The target is an EfeO-type cupredoxin-like domain-containing protein from Thalassospira.

Target sequence: MTKFLAVISVLLASAVFSTASHAADTKTIDLVIKDHKFTPAEITIPADTPVILQVKNADAAVEEFDSHDLRREKIIAPGMTAKIKLGPLSAGDYSFMGEFHASTAKGVVHVE

Starting minibinder: DDDEEKEYIMRIILFLMYIRRIAKRMKRRVKSSPRANERVIQILERIIQILKRMIKILNKLLQ

Structure prediction before any mutation:
Amino acid sequence: MTKFLAVISVLLASAVFSTASHAADTKTIDLVIKDHKFTPAEITIPADTPVILQVKNADAAVEEFDSHDLRREKIIAPGMTAKIKLGPLSAGDYSFMGEFHASTAKGVVHVE
Amino acid sequence: DDDEEKEYIMRIILFLMYIRRIAKRMKRRVKSSPRANERVIQILERIIQILKRMIKILNKLLQ
């Protein structure tokens, strides 16, 4: 009886730990679009690791997060925040831009 | 009024962005087809760029 209860407790603890570990592995990074610029314009994330970008558009203009390298595009209305899932990615540099203000709204994801 | 005008402009912009995204998806599908038609690809690219210019103009009205 006692041995079965201990085994069940270990299995339940392992399942909880695994679930918590997966939740803790998803890093969130905040970006802001203001004055047609990303802040920060450069971010670094570890290779082979999923990350969520939260991109807030603090401008009055409609913007689109756009990246050929990341294979992502997302319309972001004024005052709204978009969640953009990244990775897992191989090591390298992945550029992104604001499609409608590309001369100023530029950035890079450094994956190391 | 000014807020009502900006809301109307915003709705137009979002509609144009939606249409532009459809055009981008169509272009991608045509390019990946074994029977890719370069003329159709060029037409879709022109539509995508025209819509981009229209959106940029309207966005200036919000700023």

All structures and binding effects described here come from computational prediction, and none has been measured.

The first step, Met17Ala in the binder's first helix, is predicted to strengthen binding greatly. Methionine lies against target Val62, Ile75 and Phe100, whereas alanine reaches only Ile75. In exchange, binder Leu14 meets target Ala77, and binder Lys24 and Arg28 gain salt bridges to target Glu64 and Glu73, respectively. The smaller side chain probably lets the helix settle closer. This variant becomes the parent sequence.

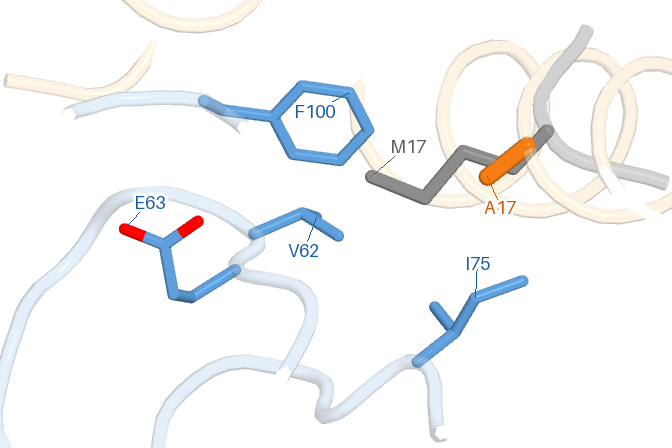
Met17Ala, with the old side chain gray, the new one orange, and target Val62, Glu63, Ile75 and Phe100 blue. Throughout, dashed lines are the polar contacts of just the one model drawn; the description keeps to bonds found in a majority of the models.

Arg20Gln/Val40Ile ranks far lower than the parent sequence. Binder Arg20 forms salt bridges with target Glu64 and Glu99, which the neutral glutamine only grazes. Binder Lys52 also loses its bridge to Glu99 and its packing on target Phe100. Position 40 has no steady target contact either way, so the lost positive charge is the likelier cause.

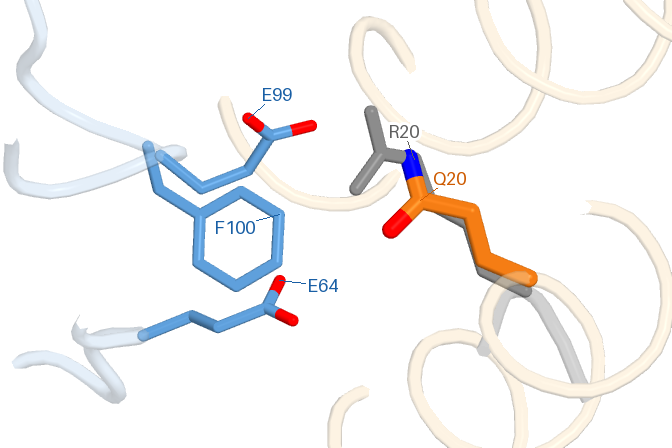
Arg20Gln beside target Glu64, Glu99 and Phe100.

With Gln63His, at the binder's C-terminus, the modelled interface deteriorates. Glutamine rests on Ala61 in a target loop, while histidine merely brushes the neighboring Ala60. The rigid ring may fit this loop less readily.

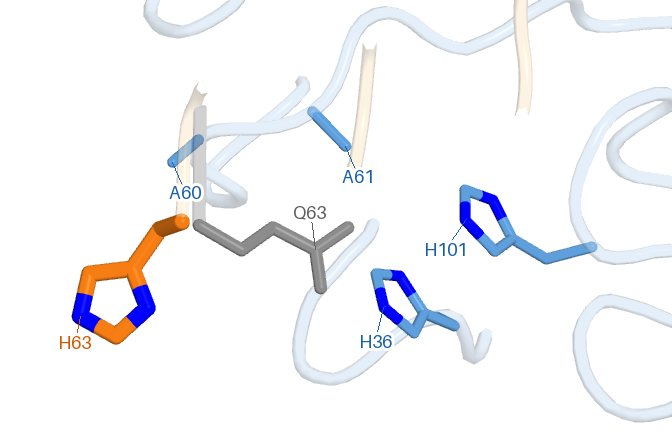
Gln63His near target His36, Ala60, Ala61 and His101.

Leu62Arg, at the end of the binder's second helix, is computed to be highly unfavorable. Leucine only skims target Ala60, Ala61 and Val62, and arginine adds a hydrogen bond to the Ala60 backbone. However, binder Asn59 loses its packing and backbone hydrogen bond with Val62, and binder Gln63 comes off Ala61. The new bond appears to cost more useful contacts nearby.

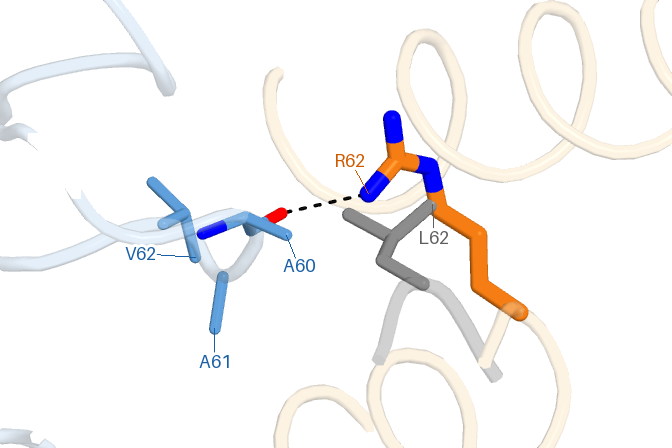
Leu62Arg with target Ala60, Ala61 and Val62.

The step Tyr18Phe/Ile55Glu is far inferior by the score. Binder position 18 loses its faint contact with target Ile75. Glu55 lies on target Phe100 as isoleucine did, but a carboxylate is probably a poor partner for that nonpolar ring. Although binder Leu62 gains target Ala61, binder Leu14 leaves target Val62 and Ala77, and binder Arg20 stops packing against target Glu99.

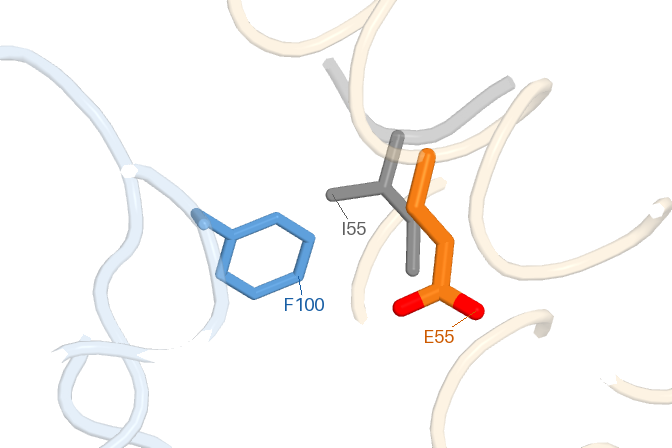
Ile55Glu beside target Phe100.

Tyr18Val/Arg20Lys is predicted to weaken binding. Valine, like tyrosine, hardly reaches target Ile75. Lysine keeps the bridges to target Glu64 and Glu99, but its packing shifts from Glu99 to Phe100, and binder Lys24 loses its bridge to Glu64. Arginine's shape may matter as well as its charge, though the mutation at position 18 could also contribute.

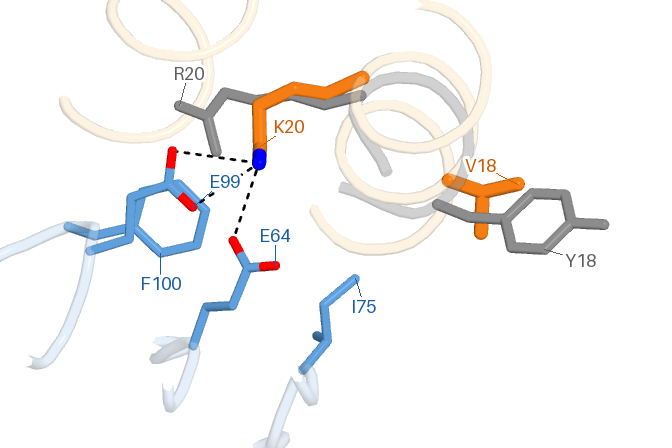
Arg20Lys and Tyr18Val with target Glu64, Ile75, Glu99 and Phe100.

Lys31Glu/Lys56Gln ranks about level with the parent sequence, which is retained. Binder position 31 makes no lasting target contact in either form. At position 56, packing on target Phe100 gives way to a hydrogen bond with its backbone, and binder Arg21 picks up target Ile75. The gains and losses seem to balance.

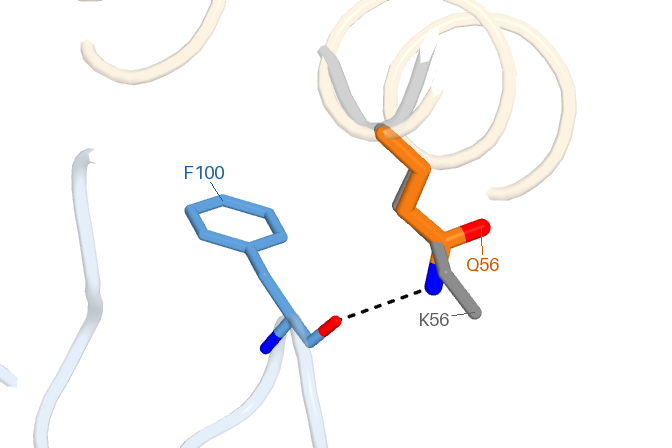
Lys56Gln next to target Phe100.

After Tyr18Ile/Leu62Lys, the modelled interface deteriorates sharply. Binder position 18 stays at the fringe of target Ile75. Lys62, like the earlier arginine, bonds to the backbone of target Ala60, and again binder Asn59 and Gln63 lose their packing on target Val62 and Ala61. Binder Lys52 also stops packing on target Glu99. The repeated pattern suggests that a long cation at position 62 unsettles this end of the binder.

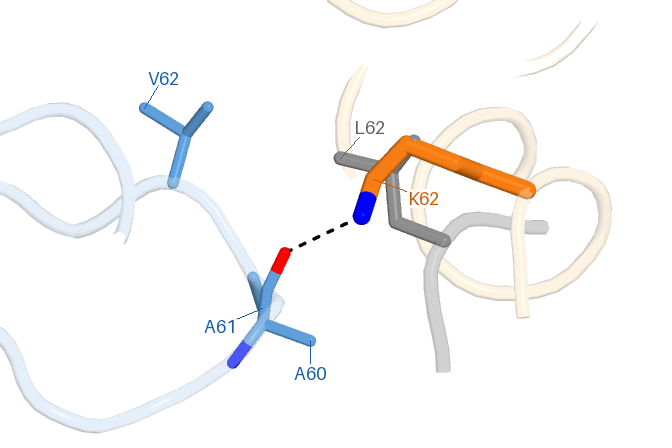
Leu62Lys alongside target Ala60, Ala61 and Val62.

Leu14Lys/Arg28Tyr, both in the first helix, ranks far lower. Leucine covers the nonpolar target residues Val62 and Ala77, whereas lysine scarcely meets Ala77. Tyrosine gives up arginine's salt bridge to target Glu73 and finds no steady replacement. Either loss could explain the drop.

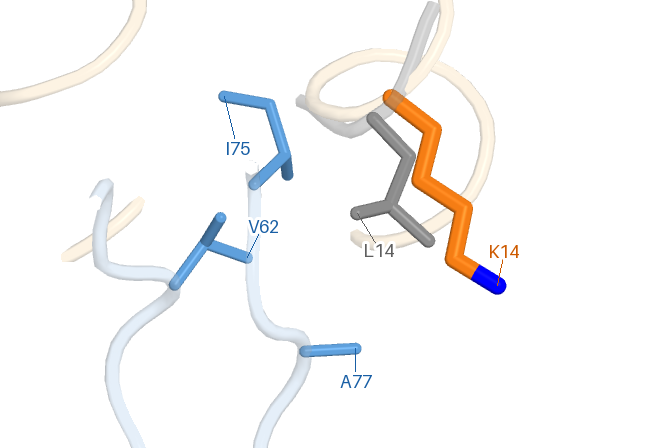
Leu14Lys with target Val62, Ile75 and Ala77.

Ile13Met/Arg28Val is computed to be strongly unfavorable. Methionine preserves isoleucine's packing on target Val62, but valine cannot bridge to target Glu73, and binder Gln63 slips off target Ala61. Both steps that remove binder Arg28 fare poorly, which points to its salt bridge, although neither isolates it.

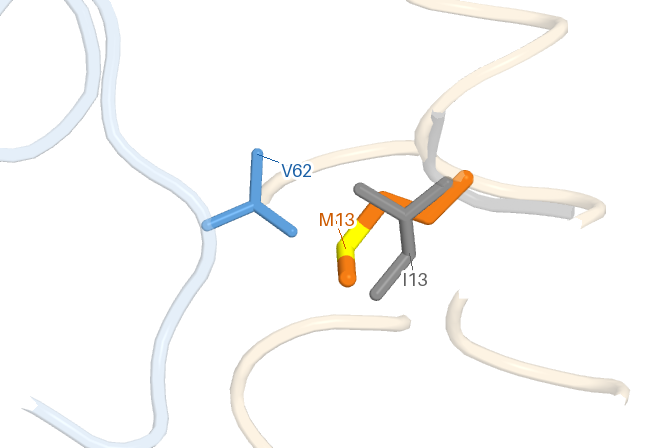
Ile13Met beside target Val62.

Leu14Met/Lys24Tyr is predicted to weaken binding substantially. Methionine keeps leucine's contacts with target Val62 and Ala77 and adds Ile75. Tyrosine, however, holds no steady contact where lysine bridged target Glu64, Asp66 and Glu73, and binder Lys52 loses its packing on target Glu99. Removing a cation from this acidic cluster is the more plausible cause.

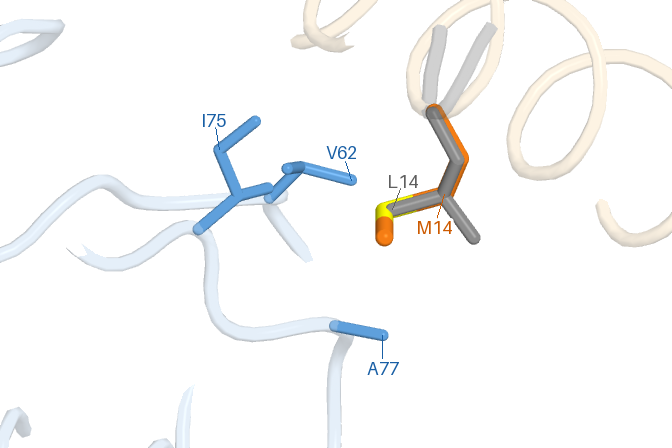
Leu14Met near target Val62, Ile75 and Ala77.

By the score, Met10Ile/Asn59Ile is markedly inferior. In the parent sequence, binder Met10 rests on target Pro78, while binder Asn59 lies against target Ala61 and Val62 and bonds to the Val62 backbone. An isoleucine side chain cannot make that hydrogen bond, but the variant cannot be placed on the target reliably, so its contacts offer no explanation.

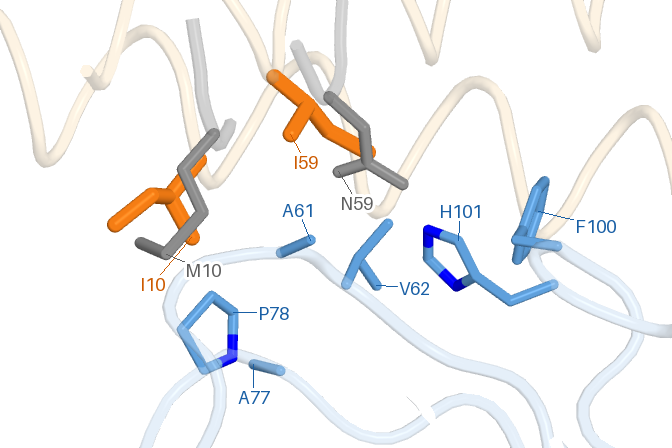
Asn59Ile and Met10Ile with target Ala61, Val62, Ala77, Pro78, Phe100 and His101.

With Ile55Val/Gln63Glu, the modelled interface improves. Valine keeps a nonpolar contact with target Phe100, which binder Ala17 now reaches too. Glutamate stays on target Ala61 and adds a hydrogen bond to target His36. The reduced bulk, the new bond or both may be responsible, and both mutations enter the parent sequence.

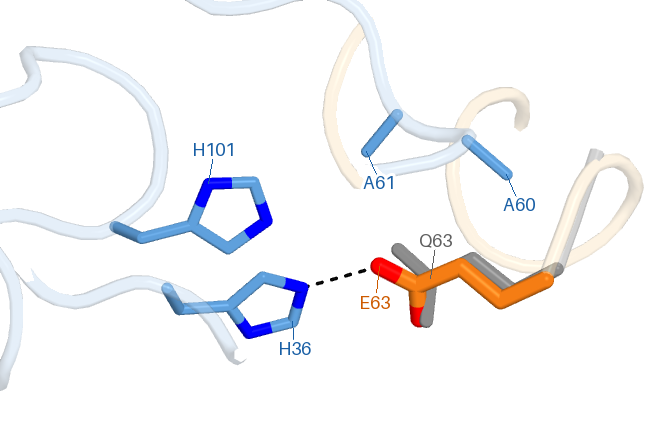
Gln63Glu near target His36, Ala60, Ala61 and His101.

Ile13Ala/Arg21Leu ranks higher than this updated parent sequence and replaces it. Alanine keeps only a trace of isoleucine's contact with target Val62, and binder Leu62 stops packing on target Ala60. Leu21 lies against target Glu73 and Ile75, just as arginine did. The contacts do not explain the gain, though leucine may be a better match for the nonpolar Ile75.

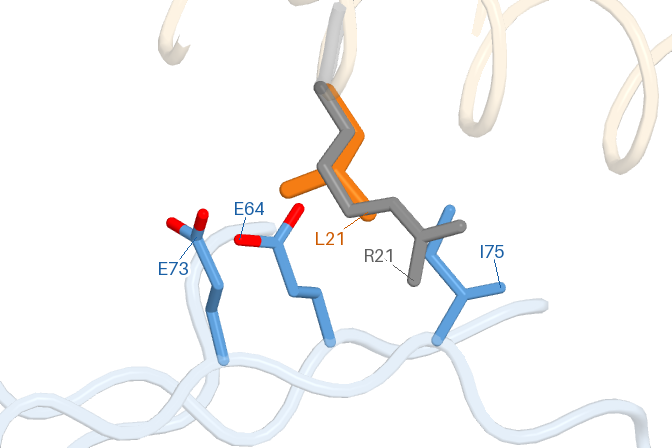
Arg21Leu with target Glu64, Glu73 and Ile75.

Lys24Arg/Asn59Leu is computed to be unfavorable. Arginine keeps the bridges to target Glu64, Asp66 and Glu73 but misses Glu99, which lysine reaches in the current parent sequence. Leucine sits on target Ala61 and Val62 without asparagine's backbone hydrogen bond. Binder Ala17, Arg20 and Glu63 also lose packing on target Ile75, Phe100 and Ala61, respectively, so the lost polar contacts may help align the binder.

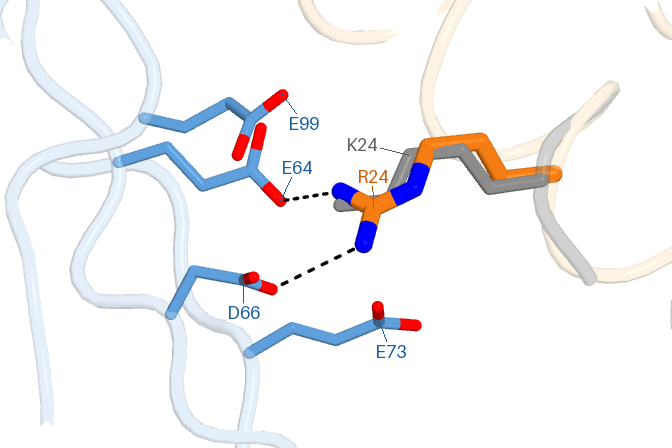
Lys24Arg among target Glu64, Asp66, Glu73 and Glu99.

Arg25Tyr/Val55Tyr ranks much lower. Binder position 25 loses its salt bridge to target Glu73. Tyr55 stays on target Phe100 and adds packing and a backbone hydrogen bond with target Val62, but binder Asn59 no longer packs there. Binder Arg20 also loses its bridge to target Glu64, and binder Glu63 leaves target Ala61. Crowding by the larger ring and the missing charge are both possible causes.

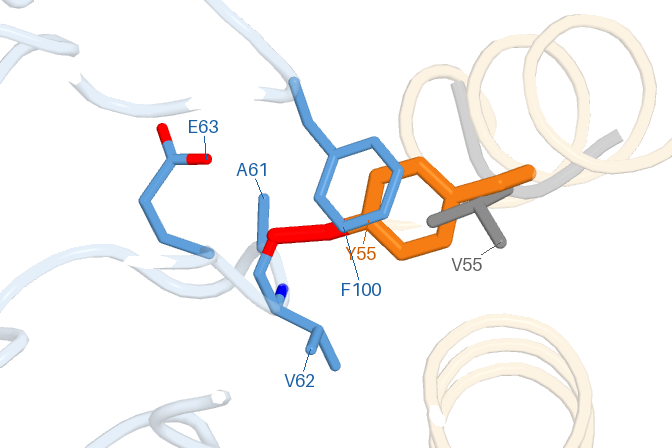
Val55Tyr with target Ala61, Val62, Glu63 and Phe100.

The best design overall carries Ile13Ala/Met17Ala/Arg21Leu/Ile55Val/Gln63Glu. It ranks far higher than the starting minibinder, and its interface is predicted with confidence.

Final sequence: DDDEEKEYIMRIALFLAYIRLIAKRMKRRVKSSPRANERVIQILERIIQILKRMVKILNKLLE

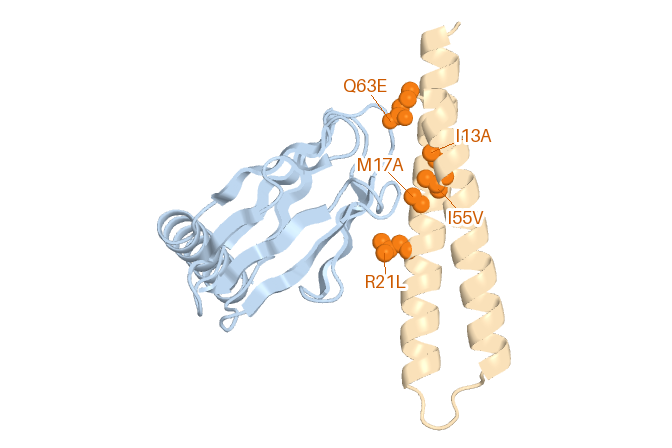
The final complex, with the target pale blue, the binder pale orange and the side chains that differ from the start as orange spheres.

Against this target, the predictions favor compact nonpolar side chains over the patch formed by Val62, Ile75, Ala77 and Phe100. Alanine at binder position 17 is the clearest case, as the only gain traced to a single mutation. Around it, binder Leu14, Leu21 and Val55 cover the patch, position 13 tolerates alanine, and Met10 reaches target Pro78.

They also favor positive charge opposite target Glu64, Asp66, Glu73 and Glu99, supplied by binder Arg20, Lys24, Arg25 and Arg28. On the binder's second helix, Lys52 and Lys56 lie against target Phe100. Near the C-terminus, hydrogen-bonding side chains are preferred, with binder Asn59 engaging the backbone of target Val62 and binder Glu63 engaging target His36.

Single mutations in the binder argue against methionine at 17, arginine at 62 and histidine at 63. Paired mutations argue, less directly, against removing the cations that face the acidic cluster, or placing lysine at 14 or 62, glutamate or tyrosine at 55, or a nonpolar residue at 59. In these models, a new contact tends not to help when it displaces those its neighbors already make.